# Reading the VH/VL Interface on a Bacterial Ribonuclease P Protein

The binder covers a surface built from helix faces, neighbouring strands and the loops between them. It is rich in arginine, with small serines and greasy patches of proline, leucine and aromatic residues in between. It belongs to the bacterial ribonuclease P protein component, which partners an RNA to mature transfer RNA. The binder is an antibody Fv, a VH paired with a VL. Structures and outcomes here are all computed, not measured, so whether any variant truly binds is unknown.

Target sequence: MKRKFRLRKSTEFQRVRRYGSSFAHPLIVLLALPNEQEFSRFGIAAGRSLGNAVHRNRAKRLMRAALQPLFRHVAPGWDVLLIARKPLLGASFPQIQSALSELSTRAKILTNAR

Starting VH and VL: VH: QVQLQESGAELVRPGASVKLSCKASGYTFTIPYANWVKQRPGQGLEWIGNIDTYDGSTNYNQKFKDKATLTVDKSSNTAYIQLSSPTSEDSAVYYCTRGDTPLDYWGQGTTLTVSA VL: DIQLTQSPALMSASPGEKVTMTCSASSSVFYMYWYQQKPRSSPKPWIYLTSRLESGVPARFSGSGSGTSYSLTISSMEAEDAATYYCQQNRDNLKTFGGGTKLELK

Co-folded model of the target and the binder:
């Protein structure tokens, strides 16, 4: 995923946490906030309960992989923050993909769901 | 069909701890959240807090953090609110609700009366 | 905490009249939610994401707004619309409600 499509600064993450709509799943929390741009941006964080850096980095890699096929279906103009929860590390990859798809549908950020 | 069945009306003395329940059916209970909302007679609504029904973590409205304790029992699909040291100001209808944005299903409400 | 101020607190409307009630936030929010409550009943979700109608809500209802200013409009009052309406917001994972607007049939 290209750098322009990423949330990068801590202030950008905190803005989405403060103002965004929040949608929770046992594996992932999704937050969504409209932006002023012609494209959507994505941030990935690991929850503080996941453990050490190895576990948190694995969770982030799994979420980035699950996001890849969904990325093109997200409507333009959203800042999206995905927070991995501890149960994600024990879930199958299809379960992670399903959680992300379900959350994206509930958040109404998909172009083809509408 | 989604249902949130709350416990029956309660009459308690001031200071006697009370625990209200909300039994959920018709959905996967472990998908967060369960919330509690207070409504005093003739007044508006106050969000007390919620509990993540999967991991038990809680978020409280600051006003209620020393008054209310939220718990869940996943084996019985039941959410609870315990009110410590009740006073007449705690007399209200207490609703349990499901969801986050919005609060999409509401129980019927439990009337709590704290009498002198 | 974000305070939500609903205006008016009480209003009346005859059948067929246009009704508009407002919800003002003390600081900027992004989404507003509305609930309808009838006497002796629990609140019902009515409008979500500022402008989206919940299932079963008549098309005469609409919601609008942004920032600190939001409204609920009924294009043509019906007797069944008499109720109290509450707005609600979620910024910073803290839910707060307005004081309500009681709408009575004139």
């Amino acid at each position: 995923m290209k750098r322009k499509f990423r949330l990068r600064k801590s202030t950008e993450f905190q803005r989405v946490r403060r103002y965004g709509s929040s949608f929770a799943h046992p594996l992932i929390v999704l937050l969504a906030l409209p932006n002023e741009q012609e494209f959507s941006r994505f941030g990935i964080a690991a929850g503080r309960s996941l453990g050490n850096a190895v576990h948190r980095n694995r969770a982030k890699r799994l979420m980035r992989a699950a996001l890849q096929p969904l990325f093109r279906h997200v409507a333009p103009g959203w800042d999206v923050l995905l927070i991995a929860r501890k149960p994600l590390l024990g879930a199958s990859f299809p379960q992670i993909q399903s959680a992300l798809s379900e959350l994206s549908t509930r958040a109404k950020i998909l172009t083809n769901a509408r | 069909q989604v249902q949130l069945q709350e416990s029956g009306a309660e009459l308690v003395r001031p200071g006697a701890s009370v625990k209200l329940s909300c039994k959920a059916s018709g959905y996967t209970f472990t998908i967060p959240y369960a919330n509690w909302v207070k409504q005093r007679p003739g007044q508006g609504l106050e969000w007390i807090g919620n509990i993540d029904t999967y991991d038990g973590s809680t978020n409280y409205n600051q006003k209620f953090k020393d008054k209310a304790t939220l718990t869940v029992d996943k084996s019985s699909n039941t959410a609870y609110i315990q009110l410590s040291s009740p006073t007449s100001e705690d007399s209200a209808v207490y609703y349990c609700t499901r969801g986050d944005t919005p609060l999409d299903y509401w129980g019927q409400g439990t009337t709590l009366t704290v009498s002198a | 905490d974000i305070q939500l101020t609903q205006s008016p607190a009480l209003m009346s409307a005859s059948p067929g009249e246009k009704v508009t009630m407002t919800c003002s936030a003390s600081s900027s929010v992004f989404y507003m939610y509305w609930y309808q409550q009838k006497p002796r009943s629990s609140p019902k979700p009515w409008i979500y994401l500022t402008s989206r109608l919940e299932s079963g809500v008549p098309a005469r209802f609409s919601g609008s707004g942004s920032g600190t200013s939001y409204s609920l409009t009924i294009s043509s009052m019906e007797a069944e619309d008499a109720a109290t309406y509450y707005c609600q917001q979620n910024r910073d994972n803290l839910k707060t409600f307005g004081g309500g607007t009681k709408l009575e049939l004139k």

Numbering is sequential along each chain. In the starting model, VH D52 and D55 form salt bridges with target R85, while VH Y54 sits against P26 and P87. VH P32 and Y33 cover A24, and VH D100 and T101 meet S22. On the other side, VL F30 lies on L33 and P34, VL R91 and D92 meet R18, and VL Y48 rests on K108. This is the first running best.

## Where CDR-H3 meets S22

The VH substitution T101->I, in CDR-H3, is predicted to bind far worse, so the running best is unchanged. T101 uses its side chain to hydrogen-bond the backbone of target S22. I101 touches S21 and S22 and bonds S22 only through its own backbone. A likely reason is that isoleucine has no polar group to replace the threonine hydroxyl.

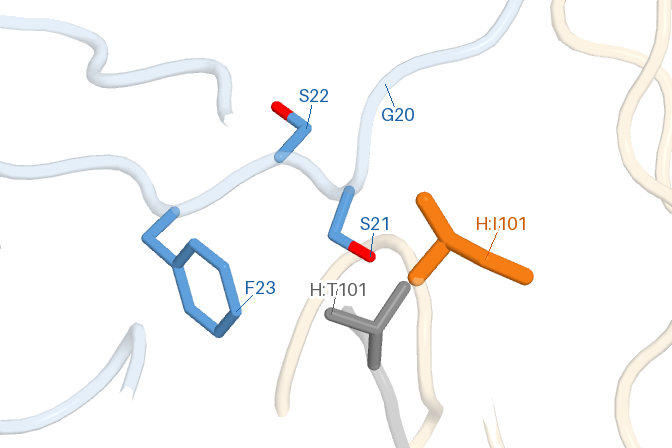
VH T101->I near target G20, S21, S22 and F23, with the old side chain gray, the new one orange and the target blue. Dashes in these pictures mark polar contacts in a single prediction; the discussion ignores those that don't recur across predictions.

One position earlier in the loop, VH D100->Y makes the modelled interaction much weaker, and it is not kept. D100 rests against S22, whereas with Y100 the model cannot place the complex reliably. Tyrosine is far bulkier than aspartate, which may be too much beside this small serine.

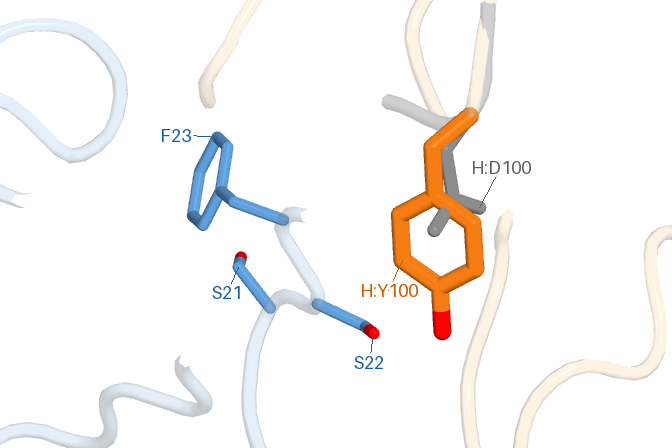
VH D100->Y, laid onto the earlier design's pose, near target S21, S22 and F23.

The variant T30->I/D100->L in VH with R91->K in VL is predicted to bind about as well as the running best, which stays in place. I30 only grazes P26, as T30 does, and L100 still sits on S22, but K91 loses steady contact with the target. The whole pose shifts: VH D55 gives up its salt bridge with R85, and VH Y54 trades P26 for K86. With three substitutions and a moved pose, the contacts cannot say which change helps or hurts.

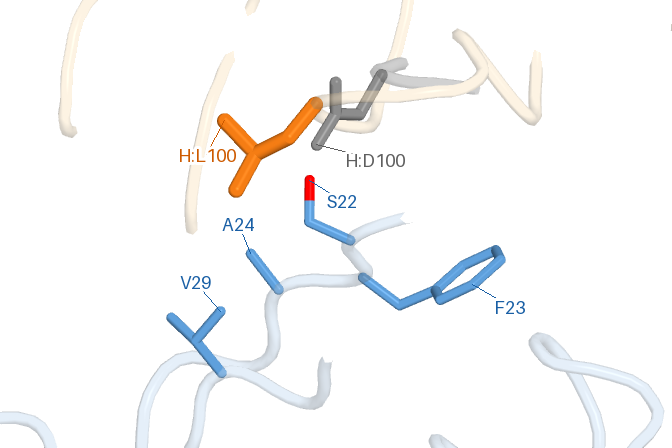
VH D100->L near target S22, F23, A24 and V29.

## The VL loops over R18, Y19 and L33

VL R91->Q, in CDR-L3, is predicted to bind worse and is set aside. R91 lies along target R18 and Y19, despite sharing R18's positive charge; Q91 keeps only Y19. Nearby, VL D92 loses its backbone hydrogen bond with R18. That lost bond may account for part of the drop, though removing a like charge might have been expected to help.

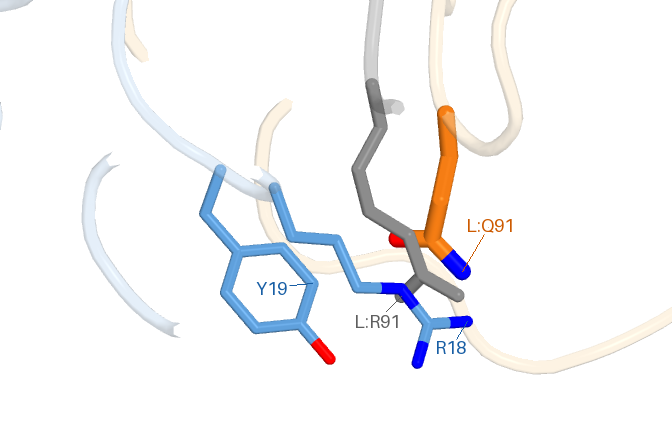
VL R91->Q beside target R18 and Y19.

The VH variant T30->I/D55->L/T101->N is modelled as a far weaker binder, leaving the running best as it was. None of the three new side chains can be placed with confidence. D55 normally pairs with R85, and uncharged leucine cannot form that salt bridge, a plausible contributor. The three changes are not separated here, so the blame stays shared.

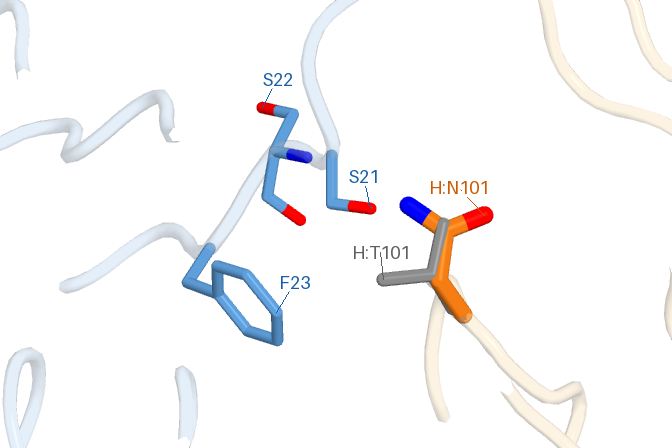
VH T101->N, laid onto the earlier design's pose, near target S21, S22 and F23.

In CDR-L1, VL F30->I is predicted to bind better, and I30 is carried forward. F30 sits on target L33 and P34; I30 moves its contact to Y19. Around it, VL L49 now reaches P34 and W78, and VL E54 forms a salt bridge with K108, while VL Y31 leaves S21. The smaller side chain may let the neighbouring loops settle closer. The L49 contacts alone are a poor explanation, because they also appear in the weaker T101->I and R91->Q variants.

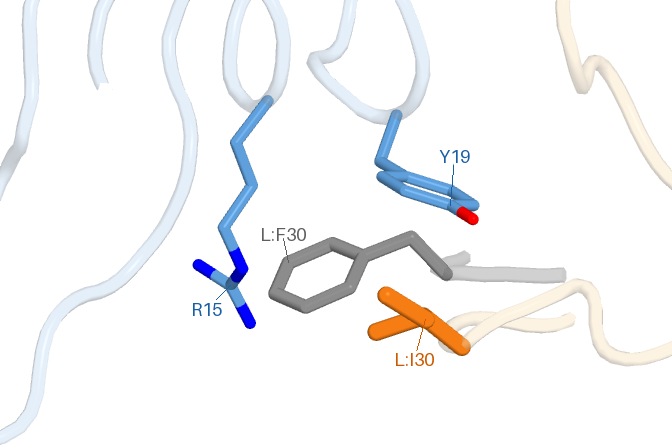
VL F30->I near target R15 and Y19, with the old binder laid onto the new pose.

## CDR-H1, CDR-H2 and the R106 side

VH I31->M, in CDR-H1, makes the predicted interaction far weaker, and the running best keeps I31. That isoleucine only skims A24, P26, E102 and R106, and M31 has no steady contact at all. VH T101 also loses its hydrogen bond to the backbone of S22. Both side chains are hydrophobic, so these light contacts do not fully explain so large a fall.

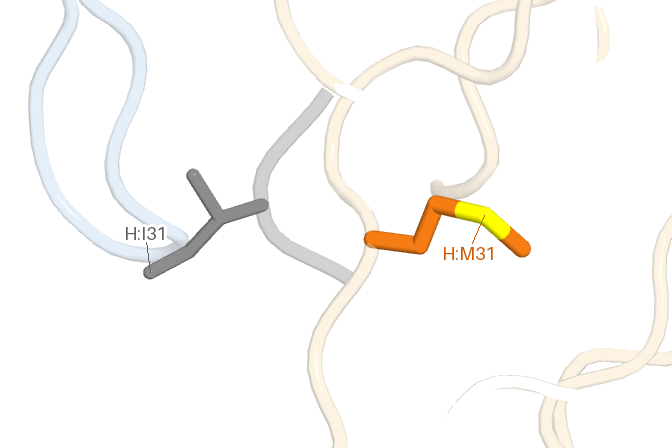
VH I31->M, with the old binder laid onto the new pose; no target residue is close enough to be drawn.

The next variant joins VH Y54->F/G99->F with VL L49->T. It is predicted to bind better, and all three substitutions join the running best. F54 keeps Y54's place against P26 and P87, so the tyrosine hydroxyl seems dispensable there. F99 adds a contact with R106 where G99 had none. T49 gives up P34 and W78 and merely brushes S21, while VL I30 now also reaches L33. The gain belongs to the set, not to any one member.

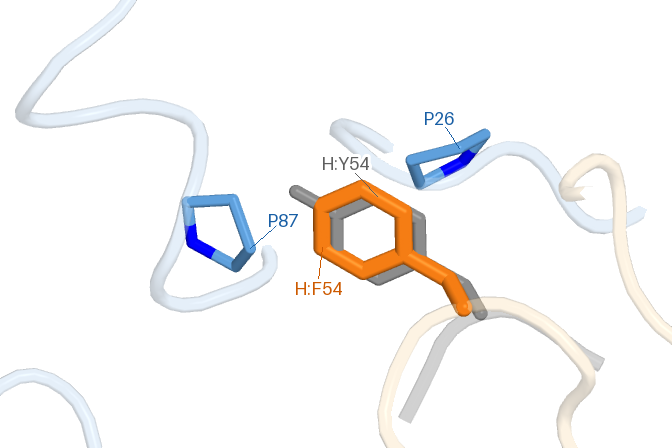
VH Y54->F near target P26 and P87.

VL R91->K, now tried alone, leaves predicted binding about the same, so R91 remains. K91 no longer lies along R18 but stays near it, and it touches Y19 while adding a hydrogen bond to it. Lysine keeps the positive charge that glutamine lacks, which may be why this swap is tolerated, although the contacts do not show what that charge gains beside R18.

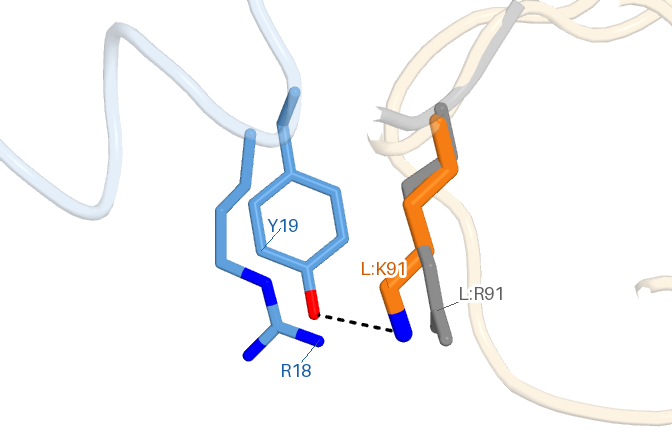
VL R91->K beside target R18 and Y19.

VH F99->N is predicted to bind far worse, and F99 stays. F99 lies against R106; N99 swaps that contact for a hydrogen bond to the same arginine. The likely lesson is that a broad aromatic face suits the long R106 side chain better than a small polar group does.

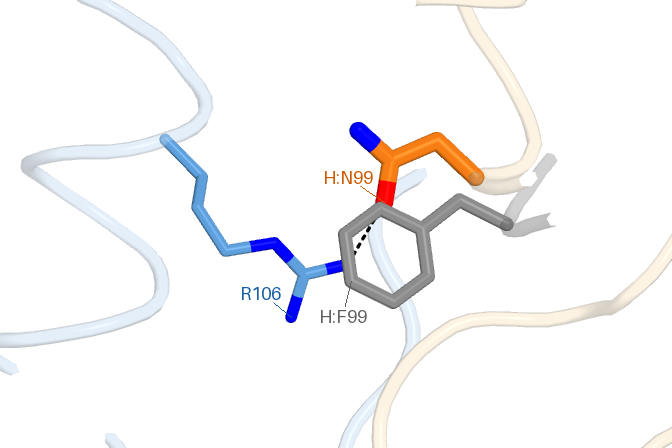
VH F99->N near target R106.

## Loop edges and charged contacts

The variant T101->M in VH with I30->L/K95->L in VL comes out far weaker in the model, and none of it is kept. In the running best, T101 touches S21, I30 covers Y19 and L33, and K95 has no steady contact. No new side chain gains a reliable position. Methionine again removes the threonine hydroxyl, which may matter, but the three effects cannot be told apart.

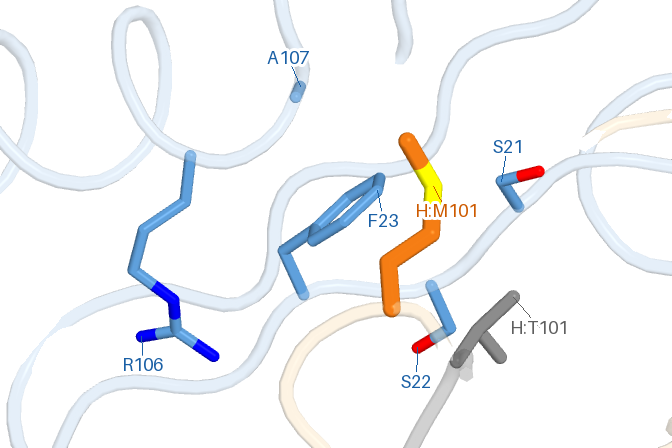
VH T101->M, laid onto the earlier design's pose, near target S21, S22, F23, R106 and A107.

With D55->K in VH and S28->D/D92->P in VL, the variant is predicted to bind far worse, so the running best holds. D55 and D92 form salt bridges with R85 and R18, while S28 only grazes Y19. The new arrangement cannot be modelled with confidence. Lysine would set a positive charge towards R85 and proline has no charge to offer R18, so lost charge pairing is a reasonable suspect, though no single change is isolated.

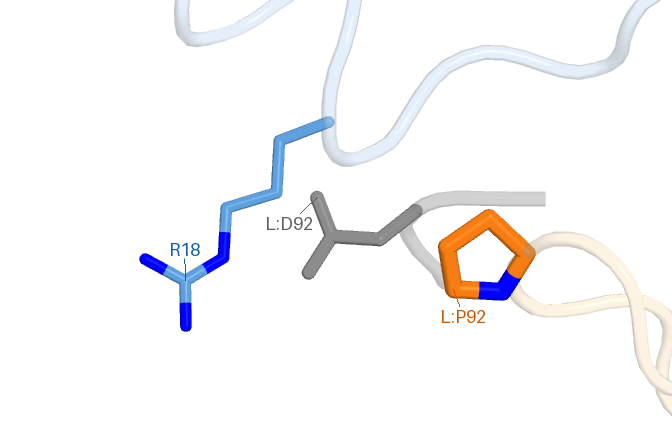
VL D92->P near target R18.

VL S28->G, in CDR-L1, leaves the modelled interaction about as strong as before, and S28 is retained. Both residues only brush Y19, so there is little contact to lose.

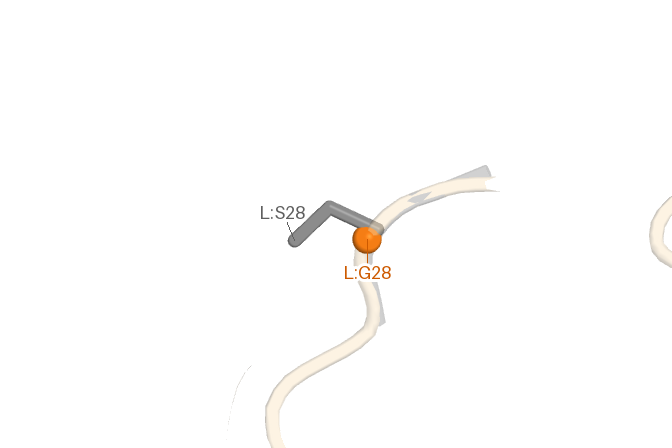
VL S28->G, with no target residue close enough to be drawn.

In CDR-L2, VL R52->Y is likewise predicted to bind about equally well, and R52 stays. It grazes W78 and K108, whereas Y52 has no steady contact. Such a light touch probably contributes little.

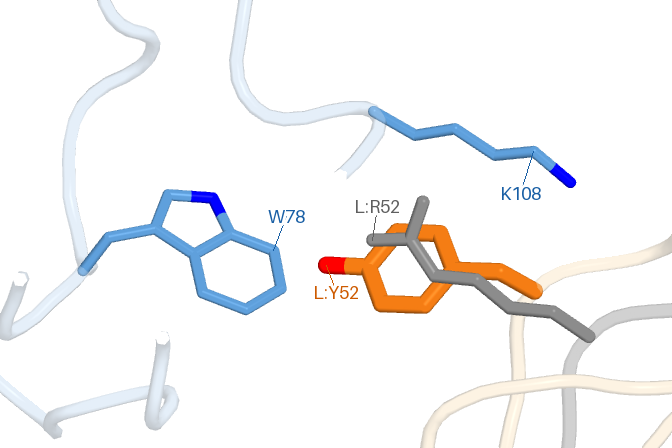
VL R52->Y near target W78 and K108.

VH D52->N, in CDR-H2, is predicted to bind far worse and is not adopted. D52 forms a salt bridge with R85; asparagine is close in size but uncharged, and the complex can no longer be placed reliably. The missing negative charge is the simplest explanation.

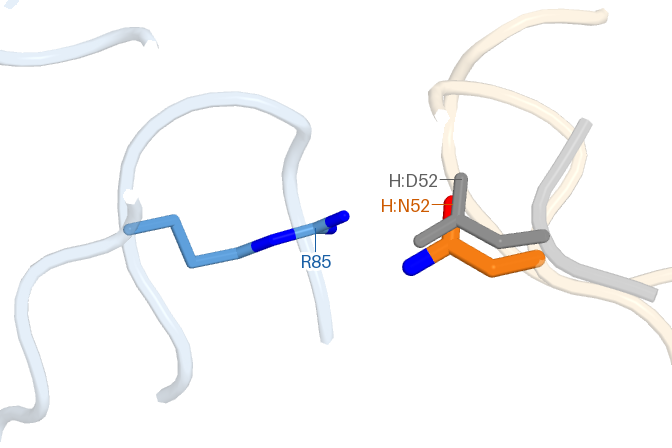
VH D52->N, laid onto the earlier design's pose, near target R85.

## The final complex

The overall best carries Y54->F and G99->F in VH, with F30->I and L49->T in VL. It is predicted to bind far better than the starting design.

Final VH and VL: VH: QVQLQESGAELVRPGASVKLSCKASGYTFTIPYANWVKQRPGQGLEWIGNIDTFDGSTNYNQKFKDKATLTVDKSSNTAYIQLSSPTSEDSAVYYCTRFDTPLDYWGQGTTLTVSA VL: DIQLTQSPALMSASPGEKVTMTCSASSSVIYMYWYQQKPRSSPKPWIYTTSRLESGVPARFSGSGSGTSYSLTISSMEAEDAATYYCQQNRDNLKTFGGGTKLELK

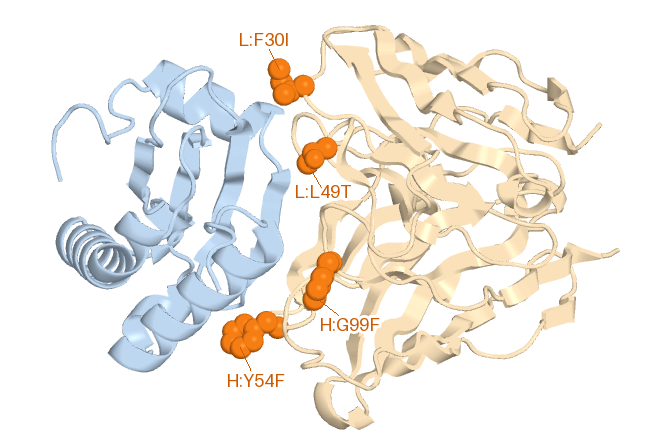
The whole final complex, target pale blue and binder pale orange, with the changed side chains as orange spheres.

## What this surface wants from a binder

The predictions favor acidic side chains in CDR-H2 facing R85. The case is clearest for D52, where losing the charge alone is costly. D55 looks similar, but it changes only in company, and one variant that loses its salt bridge still holds level. VH 54 wants an aromatic ring against P26 and P87, with or without a hydroxyl.

In CDR-H3, F99 suits R106, and a small polar replacement is best avoided. T101 is worth keeping beside S21 and S22: isoleucine fails alone, and asparagine and methionine fail in combinations. At D100, avoid tyrosine; leucine is tolerated in one mixed variant. I31 in CDR-H1 also deserves to stay, though its contacts do not say why.

On VL, position 30 favors isoleucine over phenylalanine near Y19 and L33, while leucine remains unsettled. Position 91 favors a positive side chain, arginine or lysine, over glutamine. D92 pairs with R18 and is sensibly kept, though it is never tested alone. Positions 28 and 52 appear forgiving, at least for the single changes tried.